# Reshaping a minibinder, swap by swap

Our target is an LpdD-like chaperone-like domain-containing protein.

Target sequence: MKLEREYRSRKITLEARWIGDDFATTIYGGDAAHIGGVSIATVSESKHRGVPTVSVSTVSVPGHKEFVLSAPLAERICRRTHCTVTLMLGVHFDDATSGDIDAVSSLLEDLVSEMLSKMPTKNG

Starting minibinder: ENDLIENMKKIVKGFEEEYKKKAYKFLDELAKRGFDDDDDLDKAQREFTKFIFKHLPDFDHIF

Here is the predicted structure of the unmutated complex.
């Protein structure tokens, strides 16, 4: 699966694929696409009641802060799909303003939402 | 239960010490809200990231 958005005349790309039963997603783009962070999320048994829980682990490239978004987005994908998922996030815009950060963050949310809408769900 | 809040606390654990107290305080307040469905959880995630970008200077250049 490949989804795209445009912001400030630059492309932001989501690519996703099945790795067996697991789901690998990468989001990258802007003025300089890169690897900022990678989060992995998986369903596990609750420590207390055997209710499924989502566990997230994240590794960041030093100095990059995309983990603030890759971790909660990986949790969301895992929670809504019940798949083990990875999410790599690496988006950069030169001279980004607070308005740019808000807009790009909303755009990443929209990319993930569109991806989830195209994934099979049971009655849901 | 608030698995989402626990995962957000893991994110805060990776912050520099000077930002942890303010971020944990925000999460304690967020946890007082009830979360009924996945849309509530997603909204809480958006509020958390918006709080970080607005109130924690180290994150104003995330992109």
């Amino acid at each position: 699966m490949k989804l795209e958005r445009e912001y400030r005349s630059r492309k932001i790309t989501l690519e996703a694929r099945w790795i067996g039963d697991d789901f690998a997603t990468t989001i990258y783009g802007g003025d300089a696409a890169h690897i900022g962070g990678v989060s992995i999320a998986t369903v596990s048994e609750s420590k207390h009641r055997g209710v499924p829980t989502v566990s997230v682990s994240t590794v960041s490239v030093p100095g990059h802060k995309e983990f603030v978004l890759s971790a909660p987005l990986a949790e969301r994908i895992c929670r809504r799909t019940h798949c083990t998922v990875t999410l790599m996030l690496g988006v950069h815009f030169d001279d980004a303003t607070s308005g740019d950060i808000d807009a790009v963050s909303s755009l990443l949310e929209d990319l993930v939402s569109e991806m989830l809408s195209k994934m099979p769900t049971k009655n849901g | 239960e608030n698995d989402l809040i626990e995962n957000m606390k893991k994110i805060v654990k990776g912050f520099e010490e000077e930002y942890k107290k303010k971020a944990y305080k925000f999460l304690d307040e967020l946890a007082k809200r009830g979360f009924d469905d996945d849309d509530d959880l997603d909204k809480a995630q958006r509020e958390f990231t918006k709080f970080i970008f607005k109130h924690l200077p180290d994150f104003d250049h995330i992109f």

Every structure and outcome here is a model's prediction, plausible but untested by experiment.

## Trial 1

We begin with I11V/D38A/D58I. In the binder's first helix, Ile11 nestles against the target's Phe67, Val68, Ala71 and Pro72. Asp38, in its third helix, forms a salt bridge with target Arg79, and Asp58, in its tail loop, touches target Lys65.

For this trio, predicted binding is far lower. No reliable docking emerges, so we can only suspect lost packing and charge pairing.

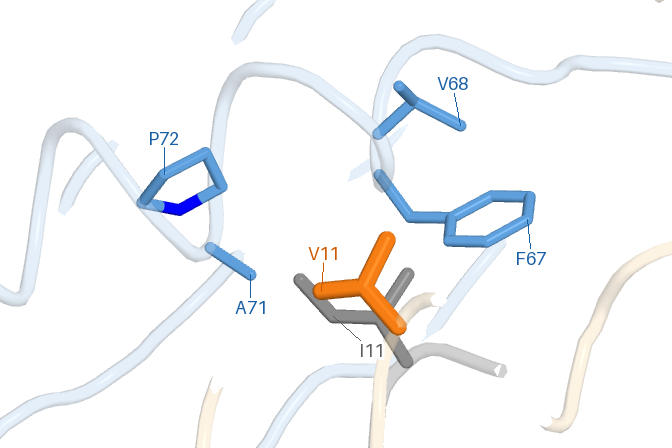
I11V beside target Phe67, Val68, Ala71 and Pro72, with the old side chain gray, the new orange and the target's residues blue. Dashes in these pictures mark polar contacts in a single prediction; the description keeps to bonds found in a majority of the models.

## Trial 2

Next comes D38Q/T49L. Both sit in the binder's third helix, Asp38 facing target Arg79 and Arg80, and Thr49 resting on target Val68 and Leu69.

The pair sharply reduces predicted affinity and leaves the binder's placement uncertain. Glutamine gives up a charge and leucine may be too long, but we cannot separate the two.

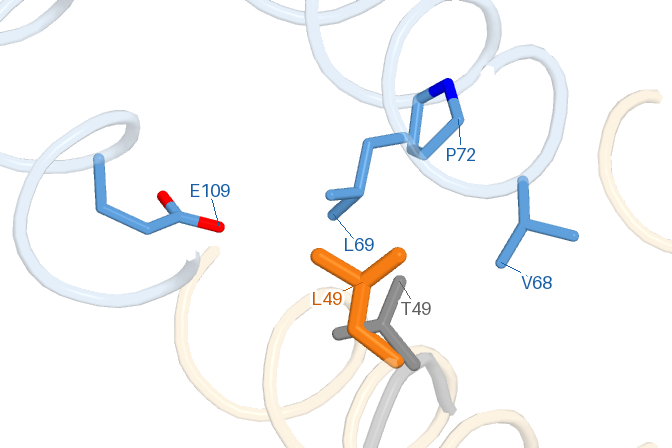
T49L laid onto the earlier design's pose, near target Val68, Leu69 and Pro72.

## Trial 3

Now consider D38S/Q45F/F59L. Besides Asp38, this changes the binder's Gln45, which hydrogen-bonds from the third helix to target Pro72, Glu75 and Arg76, and its tail residue Phe59, which lies against target Lys65, Phe67 and Val68.

The prediction places it far below the starting design, with no trustworthy arrangement. Phenylalanine cannot make glutamine's hydrogen bonds, which may be part of the cost.

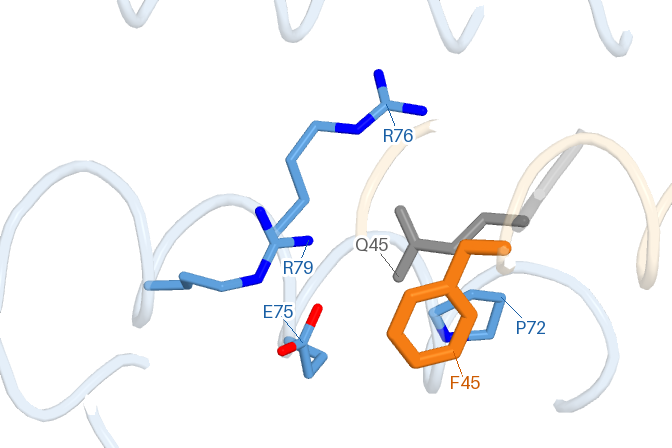
Q45F with target Pro72, Glu75, Arg76 and Arg79.

## Trial 4

D3M/D38W/D39W replaces three binder aspartates. Asp3, in the first helix, touches target Thr53, while Asp38 and Asp39 pair with target Arg79 and Arg80.

Taken together, these swaps appear to strongly disfavor binding in the model, and no clear complex forms. Bulky, neutral tryptophans are probably poor substitutes for acids beside these arginines.

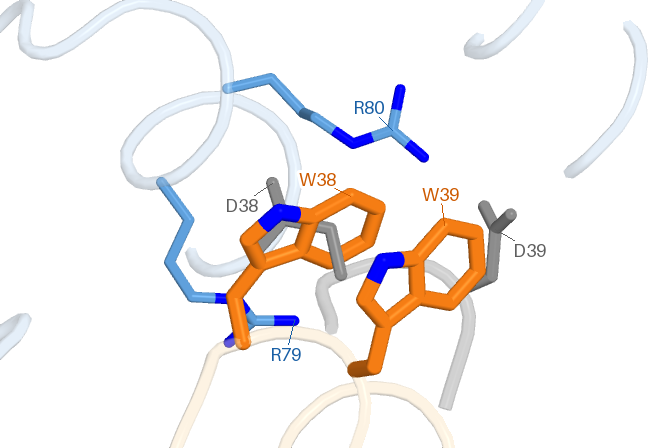
D38W/D39W with target Arg79 and Arg80.

## Trial 5

Here is a single swap, D42N. From the binder's third helix, Asp42 makes salt bridges with target Arg76, Arg79 and Arg80.

The binder is predicted to be far looser, and cannot be placed with confidence. Because asparagine is nearly the same size as aspartate, we can infer that the negative charge matters.

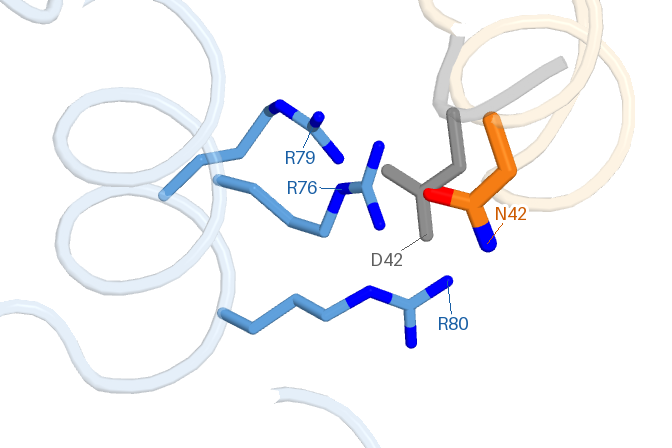
D42N laid onto the earlier design's pose, among target Arg76, Arg79 and Arg80.

## Trial 6

Still on the starting design, we come to L4V. Leu4, in the binder's first helix, leans on target Glu75.

L4V likely favors complex formation, by the prediction, and becomes the current lead. Val4 touches target Arg79 instead, and the binder's distant Asp58 gains a backbone hydrogen bond to target Lys65. Perhaps the shorter side chain lets the whole binder settle differently.

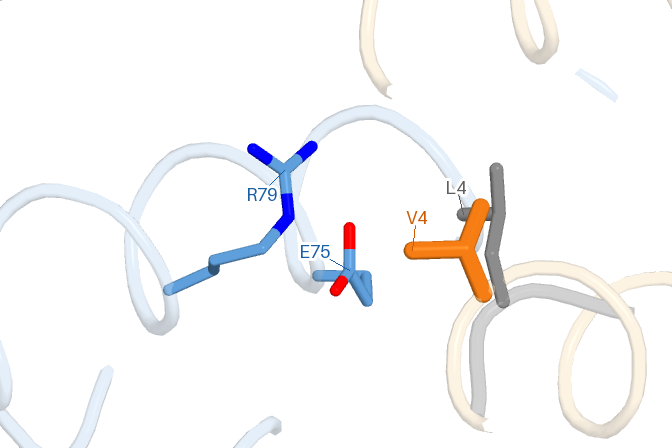
L4V with target Glu75 and Arg79.

## Trial 7

Now take F53L/H61D. Phe53, in the binder's third helix, covers target Val68, Leu69 and Ile101, while His61, in its tail, has no lasting partner.

For this pair, predicted binding is higher, and both swaps carry forward. Leu53 keeps only target Ile101, but Asp61 forms a salt bridge with target Lys65. That new pairing is a plausible reason, though neither swap is tried alone.

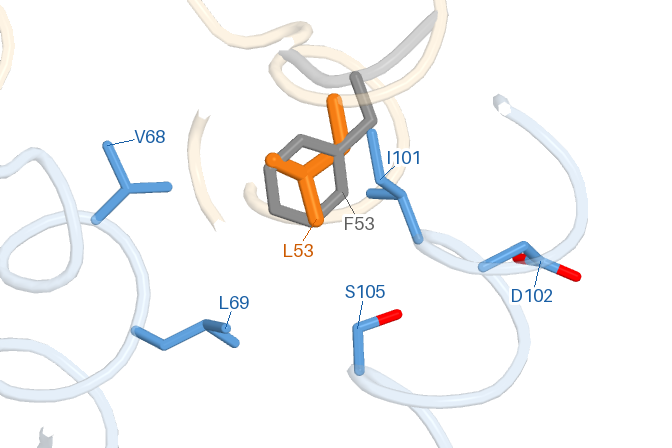
F53L near target Val68, Leu69 and Ile101.

## Trial 8

What about I11T/L41E? The binder's Ile11 now contacts target Phe67, Ala71 and Pro72, and its third-helix Leu41 lies along target Arg79.

The combination greatly reduces modelled affinity relative to the current lead. Glu41 adds a salt bridge to target Arg79, but Thr11 holds only target Phe67. A small polar residue on a hydrophobic patch may cost more than the bridge returns.

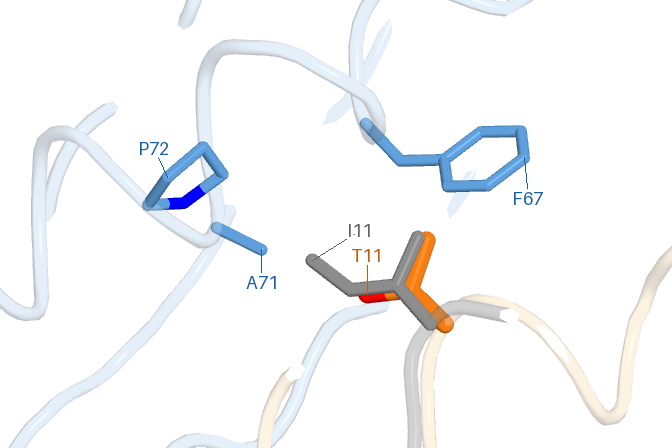
I11T with target Phe67, Ala71 and Pro72.

## Trial 9

D3P/E6Q/V12A stays within the binder's first helix. Asp3 touches target Thr53 and hydrogen-bonds to the backbone of target Val54, while the other two make no consistent contact.

The prediction places this variant above the current lead, so all three stay. Pro3 retains only target Thr53, and Gln6 and Ala12 gain no partners. The contacts do not explain the improvement.

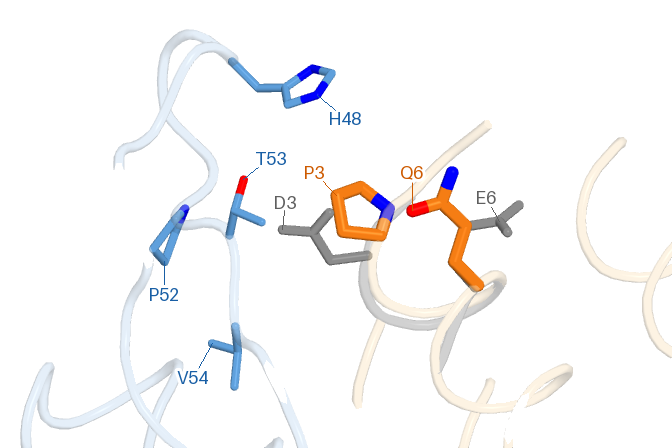
D3P/E6Q near target His48, Pro52, Thr53 and Val54.

## Trial 10

We return to the binder's third helix with D38Y/L41M. Asp38 pairs with target Arg79, which Leu41 also touches.

Together, these swaps appear to disfavor binding in the model. Tyr38 lies against target Arg79 and Arg80 and hydrogen-bonds to target His82, while Met41 keeps leucine's contact. The new interactions seemingly fail to replace the salt bridge.

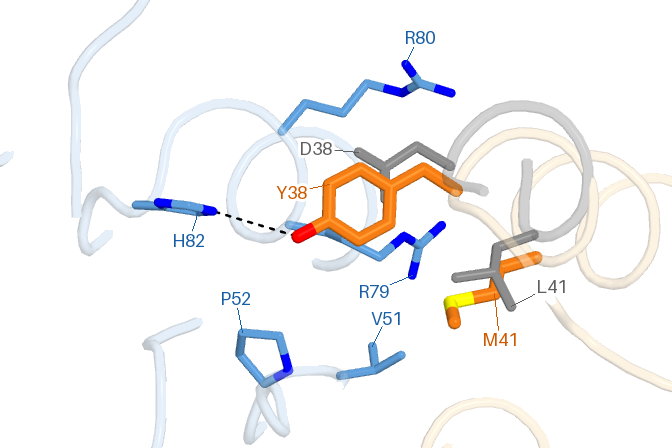
D38Y/L41M near target Arg79, Arg80 and His82.

## Trial 11

Next is D42E/F63W. The binder's Asp42 engages the target's arginine cluster, and its terminal Phe63 sits among target Leu69, Val91, Ile101, Val104, Ser105 and Leu108.

This binder is expected to be much looser than the current lead. Glu42 loses target Arg79, and Trp63 trades target Leu69, Ser105 and Leu108 for His64, His92 and Ala96. Both swaps look conservative, yet either side chain may be too large.

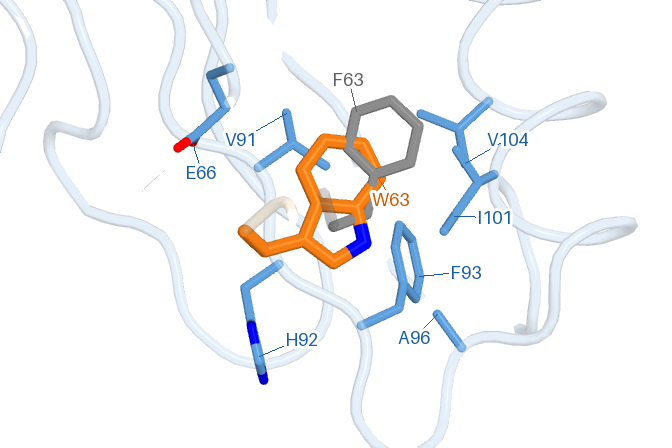
F63W near target Val91, His92, Ala96, Ile101 and Val104.

## Trial 12

M8L/G14M/T49V/K54N spans the binder's first and third helices. Of the old residues, only Thr49 steadily touches the target, at Leu69.

The set is predicted to favor complex formation and becomes the current lead. Met14 reaches target Thr58 and Phe67, and Val49 contacts target Val68 and Leu69. Leu8 and Asn54 merely graze target Pro72 and Asp102, respectively. Added hydrophobic packing probably helps, and valine, unlike the earlier leucine, preserves threonine's shape. Still, no single swap can claim the gain.

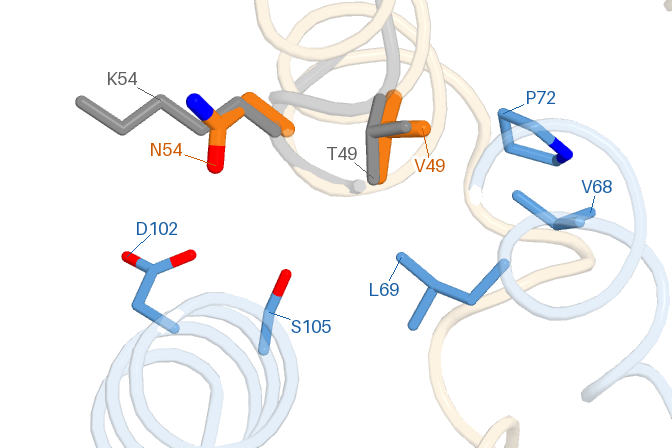
T49V/K54N near target Val68, Leu69 and Asp102.

## Trial 13

Now we have F15E/Q45Y/I52L/I62F. The binder's loop residue Phe15 touches target Phe67 and Val68, and Gln45 makes its hydrogen bonds. Third-helix Ile52 meets target Val68, and tail residue Ile62 meets target Lys65, Glu66 and Ile101.

For this set, computed binding is far lower, with no dependable docking. A charge beside hydrophobic residues and a ring replacing Gln45 are both suspects.

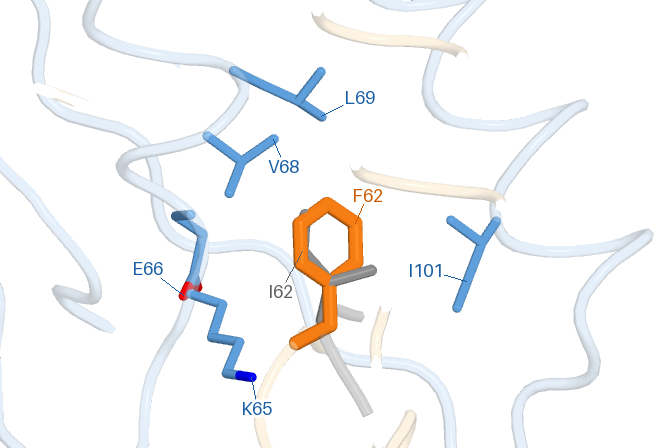
I62F near target Lys65, Glu66 and Ile101.

## Trial 14

Consider N2F/I52L/D58N. The binder's Asn2 has no regular partner, Ile52 touches target Val68, and Asp58 now has a salt bridge with target Lys65.

These swaps greatly reduce predicted affinity. Phe2 finds target His48 and Arg49, and Leu52 keeps target Val68. Asn58 retains its backbone hydrogen bond but loses the salt bridge, a plausible cause, though not an isolated one.

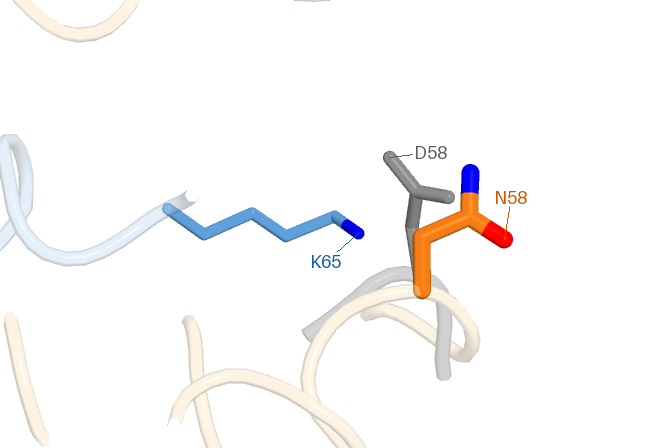
D58N with target Lys65.

## Trial 15

Then comes D39R/F59W. The binder's Asp39 pairs with target Arg80, and its Phe59 rests on target Lys65 and Val68.

The prediction places this below the current lead. Trp59 adds target Phe67, but Arg39 finds no stable partner, and the binder's Asp58 loses its salt bridge. Repulsion from the target's arginines may contribute.

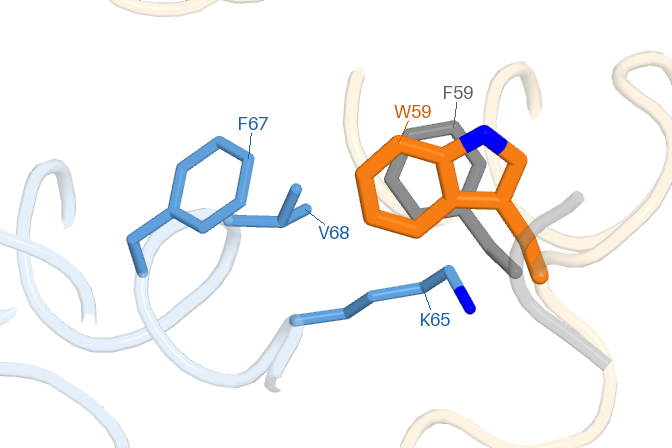
F59W with target Lys65, Phe67 and Val68.

## Trial 16

D61A/I62D/F63L rewrites the binder's tail. Asp61 pairs with target Lys65, Ile62 touches target Lys65, Glu66 and Ile101, and Phe63 fills its largely hydrophobic pocket.

As a group, these swaps appear to strongly disfavor binding in the model. Ala61 and Asp62 move to target His92 and His64, Leu63 keeps only target Leu69, and the salt bridges to target Lys65 vanish. The tail has probably lost its anchoring.

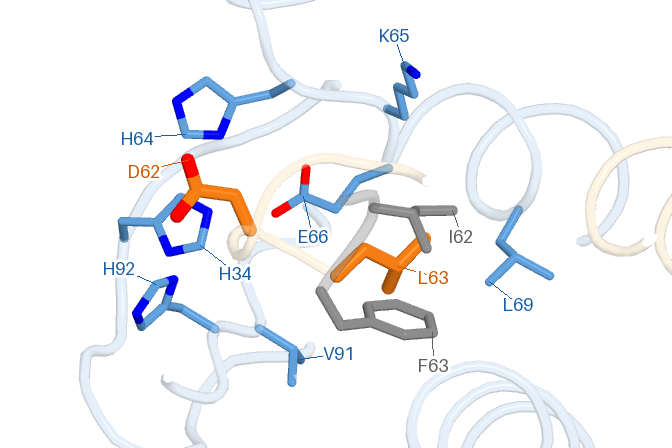
I62D/F63L near target His64, Lys65, Leu69 and His92.

## What this target wants

The best design comes from trial 12 and carries D3P/L4V/E6Q/M8L/V12A/G14M/T49V/F53L/K54N/H61D. It is predicted to bind far better than the start, with a confidently modelled interface.

Final sequence: ENPVIQNLKKIAKMFEEEYKKKAYKFLDELAKRGFDDDDDLDKAQREFVKFILNHLPDFDDIF

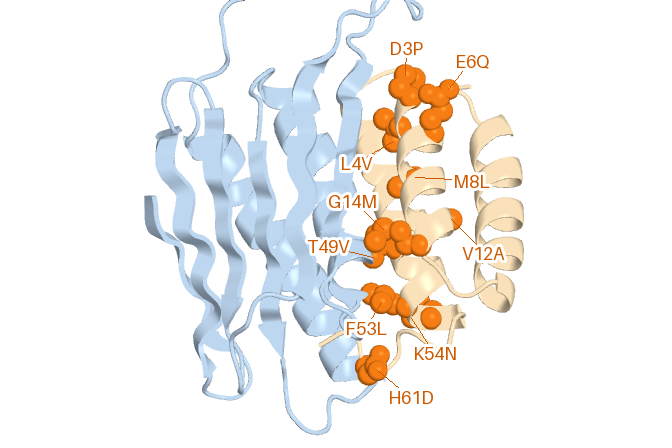
The final complex, with the target pale blue, the binder pale orange and side chains changed from the start as orange spheres.

The predictions favor acids facing the target's positive charges: binder Asp38, Asp39 and Asp42 at the cluster of target Arg76, Arg79 and Arg80, and binder Asp58 and Asp61 at target Lys65. Asp42 has the clearest evidence, since it alone among these is changed in isolation. Nearby, the binder's Gln45 supplies hydrogen bonds.

They also favor well-fitted hydrophobic side chains: binder Ile11, Met14, Phe15, Val49, Ile52 and Phe59 around target Phe67 to Leu69, Leu53 and Ile62 on target Ile101, and Phe63 in the pocket by target Val91 and Val104. At binder position 4, valine is preferred to leucine.

Most swaps come in groups, so the warnings are tentative. The predictions suggest we avoid neutralizing or reversing those acids, putting a ring at binder position 45, making binder positions 11, 15 or 62 polar, or resizing Phe63.